# Side-chain requirements of a minibinder against cyanobacterial YbeY

The target is the endoribonuclease YbeY from Cyanophyceae, possibly represented here by a single domain. The binding site spans several strands, bearing both aromatic and polar side chains, together with the neighbouring helices and loops.

Target sequence: MVPQVEVWLQVAPCQVPQITTEDWQHWFQVWIGTLGITLSPIHQYELGLQLIDDAGIQRLNAAYRHQDTATDVLAFAALEAGLPPADLLRQEPLYLGDIIISLDTAACQARAQGHSLTQEVLWLASHGLLHLLGWDHPNDERLIKMLEQQEKLLVRIGWSG

Starting sequence of the 63-residue binder: MSRMEYLVLIVRRRFGLHAPFLSREARELIEELLAAAARGDERSVTELYKELRELIRRERRAQ

Co-folded model of the target and the binder:
Amino acid sequence: MVPQVEVWLQVAPCQVPQITTEDWQHWFQVWIGTLGITLSPIHQYELGLQLIDDAGIQRLNAAYRHQDTATDVLAFAALEAGLPPADLLRQEPLYLGDIIISLDTAACQARAQGHSLTQEVLWLASHGLLHLLGWDHPNDERLIKMLEQQEKLLVRIGWSG
Amino acid sequence: MSRMEYLVLIVRRRFGLHAPFLSREARELIEELLAAAARGDERSVTELYKELRELIRRERRAQ
Repeated sequence: MVPQVEVWLQVAPCQVPQITTEDWQHWFQVWIGTLGITLSPIHQYELGLQLIDDAGIQRLNAAYRHQDTATDVLAFAALEAGLPPADLLRQEPLYLGDIIISLDTAACQARAQGHSLTQEVLWLASHGLLHLLGWDHPNDERLIKMLEQQEKLLVRIGWSG
Repeated sequence: MSRMEYLVLIVRRRFGLHAPFLSREARELIEELLAAAARGDERSVTELYKELRELIRRERRAQ
């Protein structure tokens, strides 16, 4: 059964690759399927994705993380509050949370790494998704495993790192 | 956590995180949902949440 993923996409007015909501939904569906996630008994998920500027992400970082600085990606995992009650889980898509990406920082990182903005945004989105699903990197070993998983996710949608 | 408590938590998170992008209609629906929760009206909270999801979906298609 192929999972369905609804993506609530918000894009600030700036230079963004021509990426549609349908593209994002396809990529997150491939990723959820690749990760073998079975949290939803109806195989339906949803998440928010915001592609905004450094000022926007800085405000969210300050408001919700108490860190008044820009960053490349923030992930707000709904699963930290636990799974919804069983009746909701059986009837509604499972809301995974929100991924917030700074396009300003992503552009700088893409240039520094010698790859496209699209590839960098996909990299950051995959990182955010793993965080929504409970992955964390408190040490170098966990970070390496997380980065390795992200590489697999990008390969599965036709992007190699 | 109860169904109503869960739905209110999720709505409050989305309202906060998506505030710059919410339409007036979406904000009004959120206020109505929270008022229903304050009354303990679980059925209305559930129905309003579904309406909110559909509204946001329609608004995004119209962009």

The binder lays its first helix across the site, from target L88 at one end to target Q10 at the other, while its third helix meets target W8 and the acidic E6, E46 and E92. All structures and outcomes here come from computation, and none is a measurement. Each variant is made from, and compared with, the best design so far, called the working design.

## Along the first helix

The first variant, G16M, is predicted to bind about as well as the starting design. The glycine only grazes target Y64, whereas methionine rests against it. The added contact brings no evident benefit, and the glycine stays.

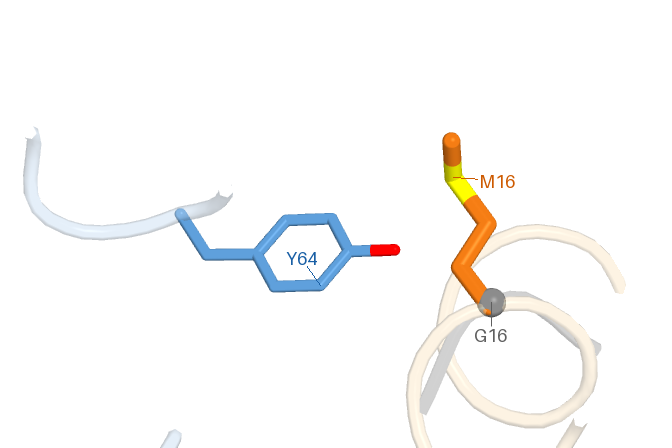
G16M beside target Y64, with the old side chain in gray, the new one in orange and target residues in blue. Dashes in these pictures mark polar contacts in a single prediction; some don't hold up in repeat predictions, and the text doesn't count them.

With F21L, the design is predicted to bind worse. Phenylalanine lies across target Q10, Q50 and I52, but leucine reaches only Q10. Although binder H18 gains a hydrogen bond to target Q10, this strand surface appears to suit a broad ring better than a smaller, branched side chain. F21 is retained.

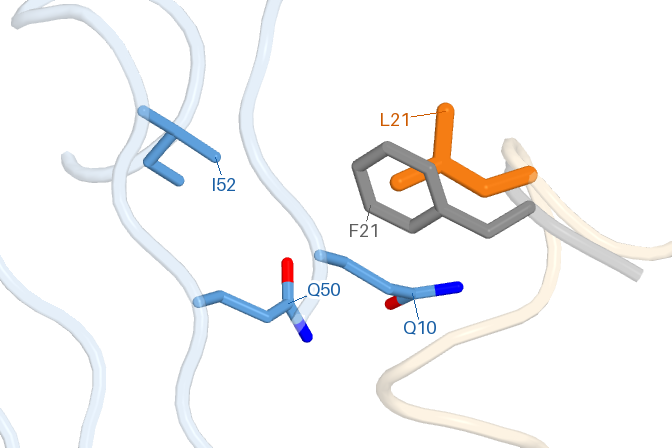
F21L with target Q10, Q50 and I52.

R3L leaves predicted binding essentially unchanged and is not adopted. Leucine gives up the salt bridge to target D87, keeps contact with L88 and adds P85, so nonpolar contact may offset the lost charge pair.

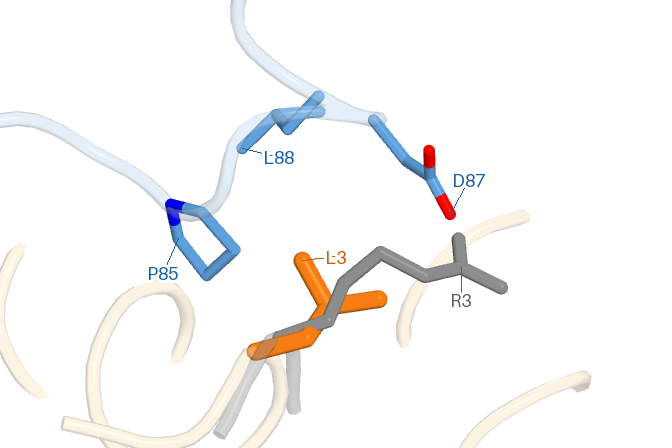
R3L with target P85, D87 and L88.

The I10M variant is predicted to bind much like the working design. Either side chain sits against target Y95, and a new salt bridge between binder R13 and target E80 makes no apparent difference. Isoleucine remains.

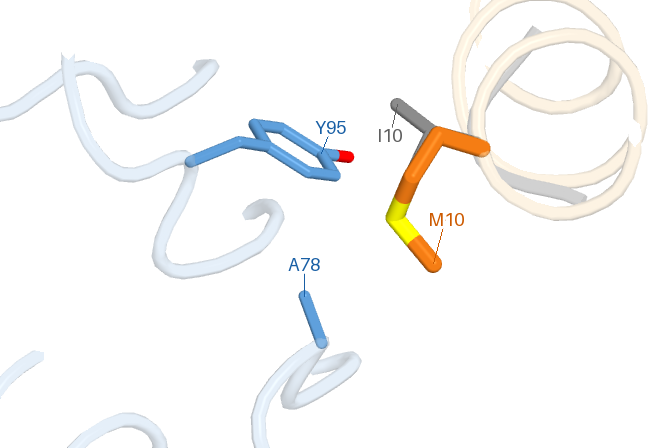
I10M with target A78 and Y95.

R13L is predicted to bind better and enters the working design. The arginine's hydrogen bond to the backbone of target A77 disappears, and leucine only brushes target A78 and Y95, while binder L9 gains contact with target A81. These contacts explain little by themselves. Possibly a shorter, uncharged side chain lets the helix settle against this largely nonpolar patch.

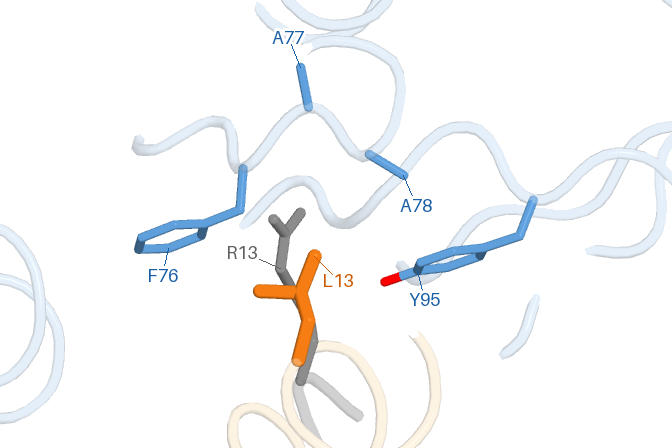
R13L with target F76, A77, A78 and Y95.

## The third helix and the amino terminus

R60I has no appreciable effect on predicted binding and is set aside. In the working design, this arginine forms a salt bridge with target E6, donates a hydrogen bond to the backbone of V7 and leans on W8. Isoleucine keeps only the W8 contact, which suggests that the polar interactions are dispensable.

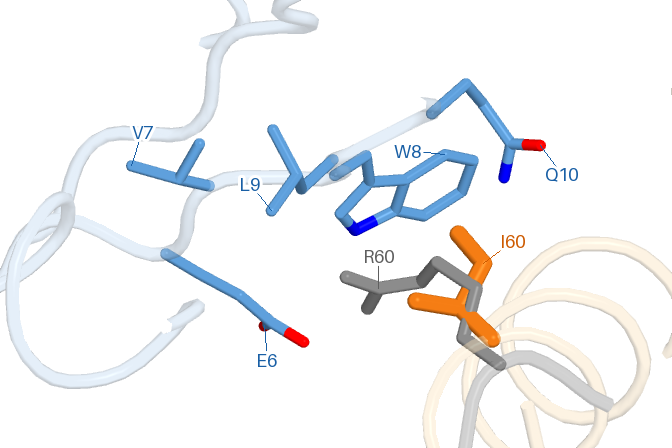
R60I with target E6, V7, W8, L9 and Q10.

R3L, now made alongside binder L13, is again predicted to bind about equally well. Contacts with target P85 and L88 replace the salt bridge to D87, and the working design keeps its arginine.

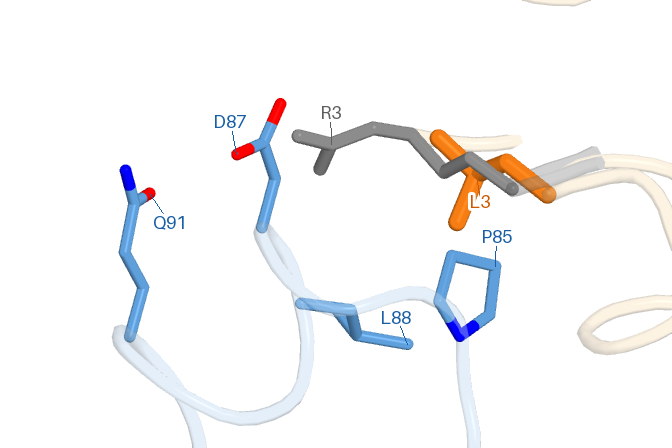
R3L with target P85, D87, L88 and Q91.

A variant combining S2L and R57Y is predicted to bind worse and is dropped. Binder position 2 hardly reaches target P85 as either residue. Tyrosine at 57 stays against target E6 but cannot form the arginine's salt bridges to E6 and E46. Binder R14 also loses close packing with target E46, and binder R60 its hydrogen bond to target V7. Removing a positive charge beside an acidic patch is a plausible cause, although neither substitution is tested alone.

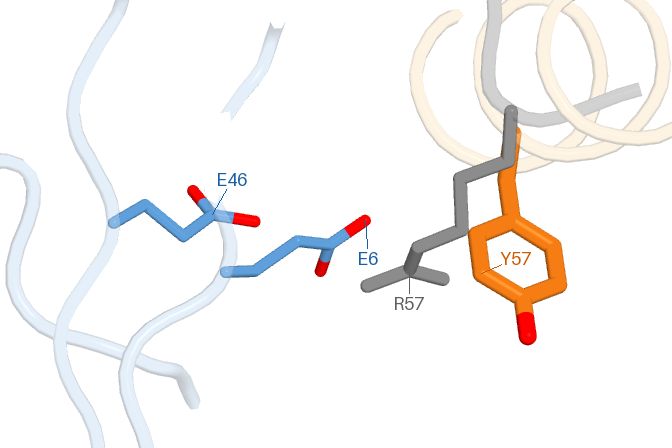
R57Y with target E6 and E46.

## The strand surface and its borders

With H18M, the design is predicted to bind better, and the substitution is carried forward. Histidine contacts target Q50 and forms a hydrogen bond with D98, whereas methionine lies against target W8 instead. A flexible, nonpolar side chain fits well against an indole ring, and this may be worth more than a hydrogen bond that must compete with water.

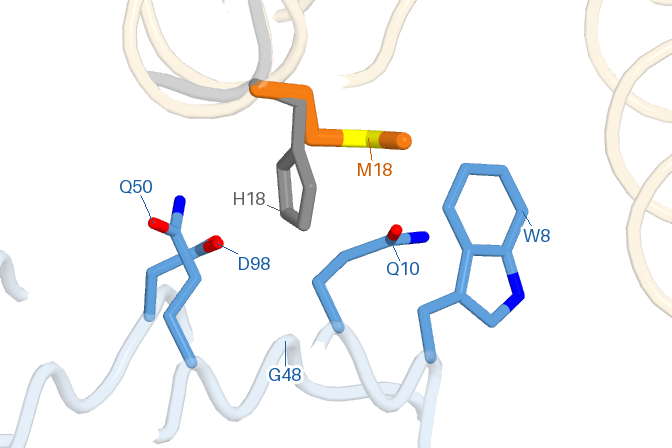
H18M with target W8, Q10, G48, Q50 and D98.

Together, L17T and R53Y give a variant that is predicted to bind far worse, so neither is kept. Threonine preserves the leucine's backbone hydrogen bond to target Q50 and its contacts with Y64 and F76, and forms a hydrogen bond to D98. Tyrosine at 53 still meets target W8, but trades salt bridges with E46 and E92 for packing and a hydrogen bond at E46. The cost could come from reduced nonpolar surface at 17, lost charge at 53, or both.

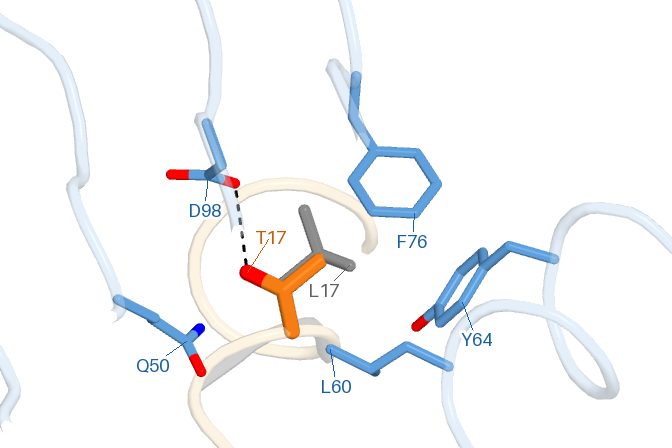
L17T with target Q50, L60, Y64, F76 and D98.

The single substitution R14V is predicted to bind far worse and is discarded. Valine still touches target W8 and Y95 but loses all contact with E46, including the salt bridge. Binder M18 also leaves target W8, and binder R60 loses its hydrogen bond to target V7. Arginine seems suited here because its long stem lies against the aromatic rings while its charged tip reaches the glutamate.

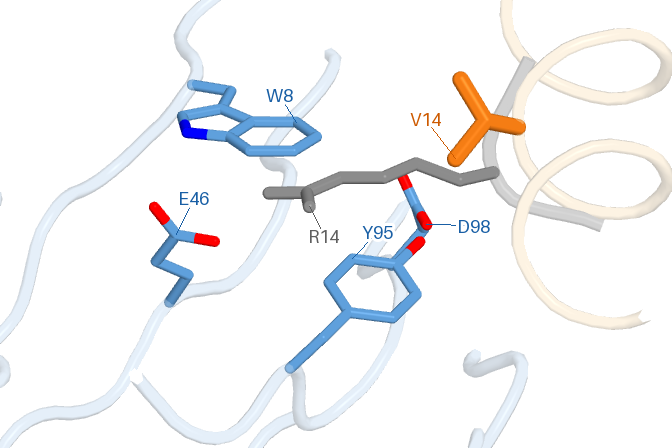
R14V with target W8, E46, Y95 and D98.

When R3I is paired with G16W, the design is predicted to bind worse, and both are left behind. Isoleucine touches target P85 in place of D87 and L88. Tryptophan spreads over target L60, A63, Y64 and F76, but binder L17 loses target Y64 and binder F15 loses target W8. The bulky ring may disturb its neighbours, though its effect cannot be separated from that of R3I.

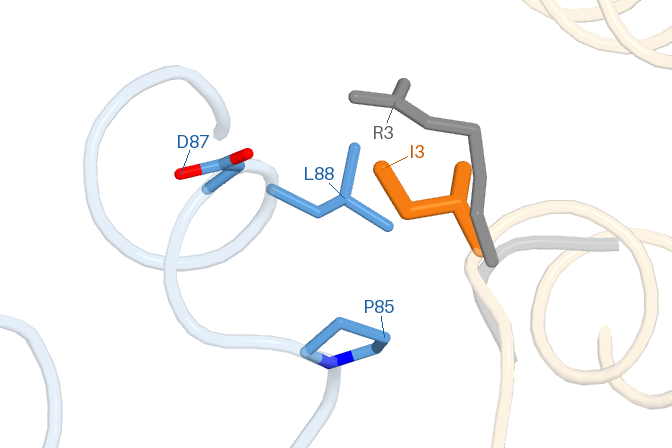
R3I with target P85, D87 and L88.

The variant carrying R14A and R53A is predicted to bind far worse. Alanine at 14 contacts target Y95 and makes a backbone hydrogen bond to it, but no longer reaches W8 or E46. Alanine at 53 has no lasting contact with the target, so the salt bridges from both positions are gone. The result agrees with R14V without establishing how much R53 contributes alone, and both arginines stay.

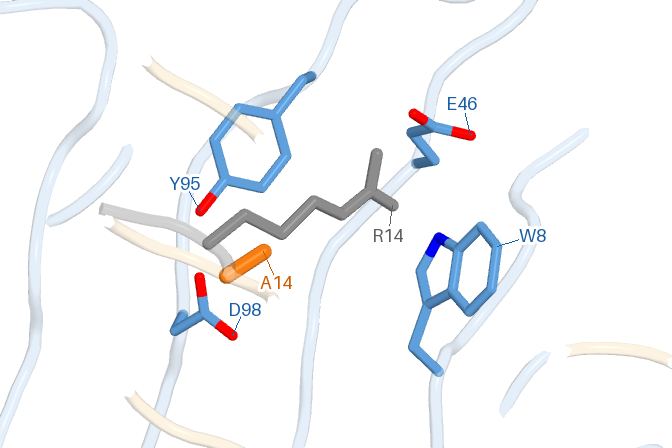
R14A with target W8, E46, Y95 and D98.

F21W combined with R60I is predicted to bind better, and this variant becomes the working design. Tryptophan keeps the phenylalanine's contacts with target Q10 and Q50, extends to V11 and adds a hydrogen bond to Q50. Isoleucine at 60 stays on target W8 and gives up the hydrogen bond to V7. Because R60I alone is neutral in an earlier background, F21W is the likelier source of the gain. This reading also fits F21L, since both results point to a preference for a large aromatic surface.

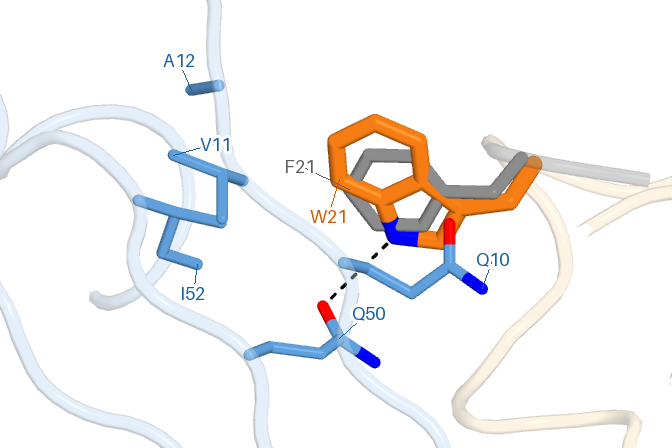
F21W with target Q10, V11, A12, Q50 and I52.

L17F is predicted to bind worse, so leucine is retained. Phenylalanine makes the same backbone hydrogen bond to target Q50 and meets the same Y64, F76 and D98. The contacts do not explain the decline, although the rigid ring may fit this space less comfortably.

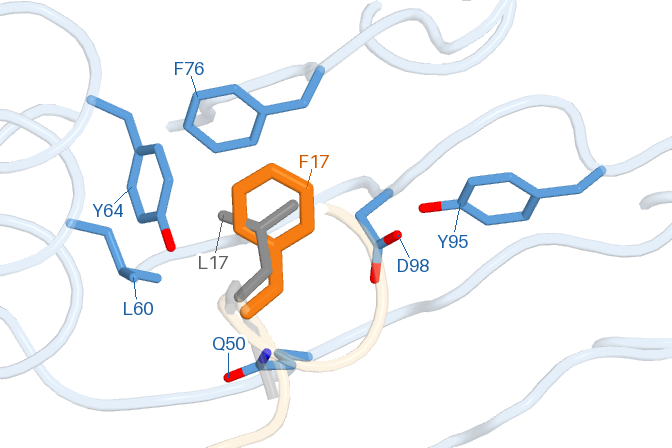
L17F with target Q50, L60, Y64, F76, Y95 and D98.

## Around the target's proline loop

Y6I makes little difference to predicted binding and is not taken up. Tyrosine lies against target P84, P85 and L88, whereas isoleucine meets A81, G82 and L83. Binder R3 shifts from target D87 and L88 onto the two prolines, which suggests that this end of the interface accommodates more than one arrangement.

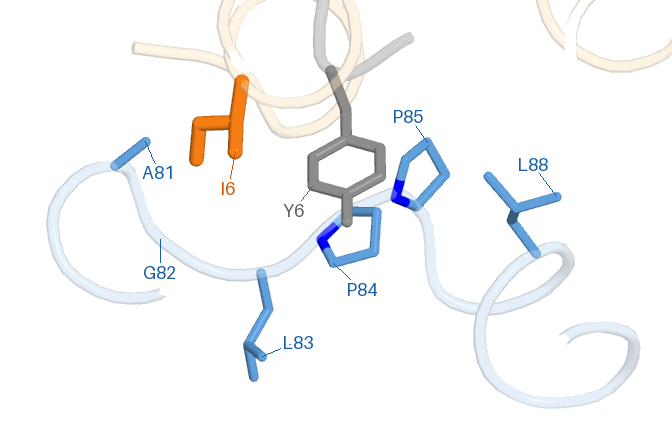
Y6I with target A81, G82, L83, P84, P85 and L88.

The R3M variant is predicted to bind about as well as the working design, which stays as it is. Like leucine, methionine forgoes the salt bridge to target D87 and rests against P85 and L88, apparently an even exchange.

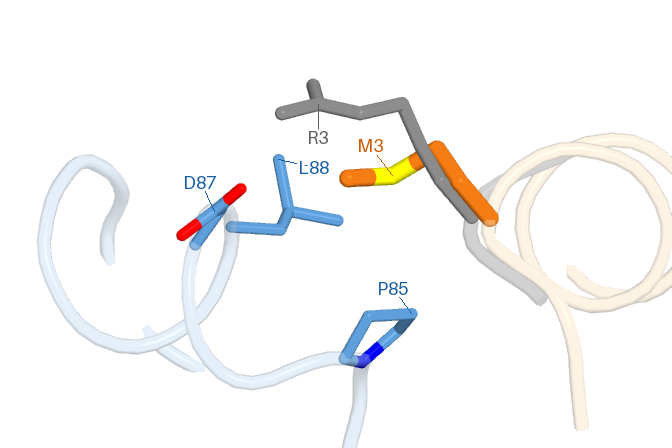
R3M with target P85, D87 and L88.

## The interface as a whole

The best design overall carries R13L, H18M, F21W and R60I. It is predicted to bind far better than the starting design, and its interface is modelled with confidence.

Final sequence: MSRMEYLVLIVRLRFGLMAPWLSREARELIEELLAAAARGDERSVTELYKELRELIRREIRAQ

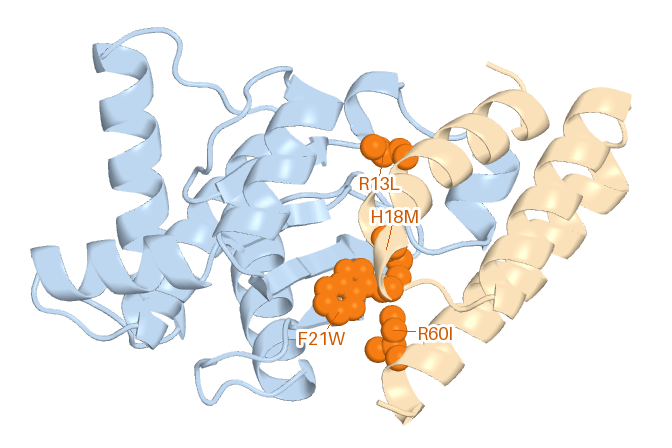
The final complex, with the target in pale blue, the binder in pale orange and the side chains that differ from the start as orange spheres.

The predictions favor a binder that surrounds target W8 with nonpolar surface while presenting positive charge to the adjacent glutamates. Arginine at binder position 14, paired with target E46, is the clearest requirement. Arginines at 53 and 57 also appear worth keeping, though that evidence comes only from paired substitutions. Along the binder's first helix, the predictions favor leucine over arginine at 13, methionine over histidine at 18, leucine at 17 and a large aromatic residue at 21, preferably tryptophan.

Binder positions 3, 6, 10 and 60 tolerate the nonpolar replacements tested singly, and 16 accepts methionine, all without predicted gain. The changes to avoid are a short, uncharged side chain at 14, leucine at 21 and phenylalanine at 17. Threonine at 17, tryptophan at 16 and loss of charge at 53 or 57 also warrant caution, since each occurs only in combinations predicted to bind worse.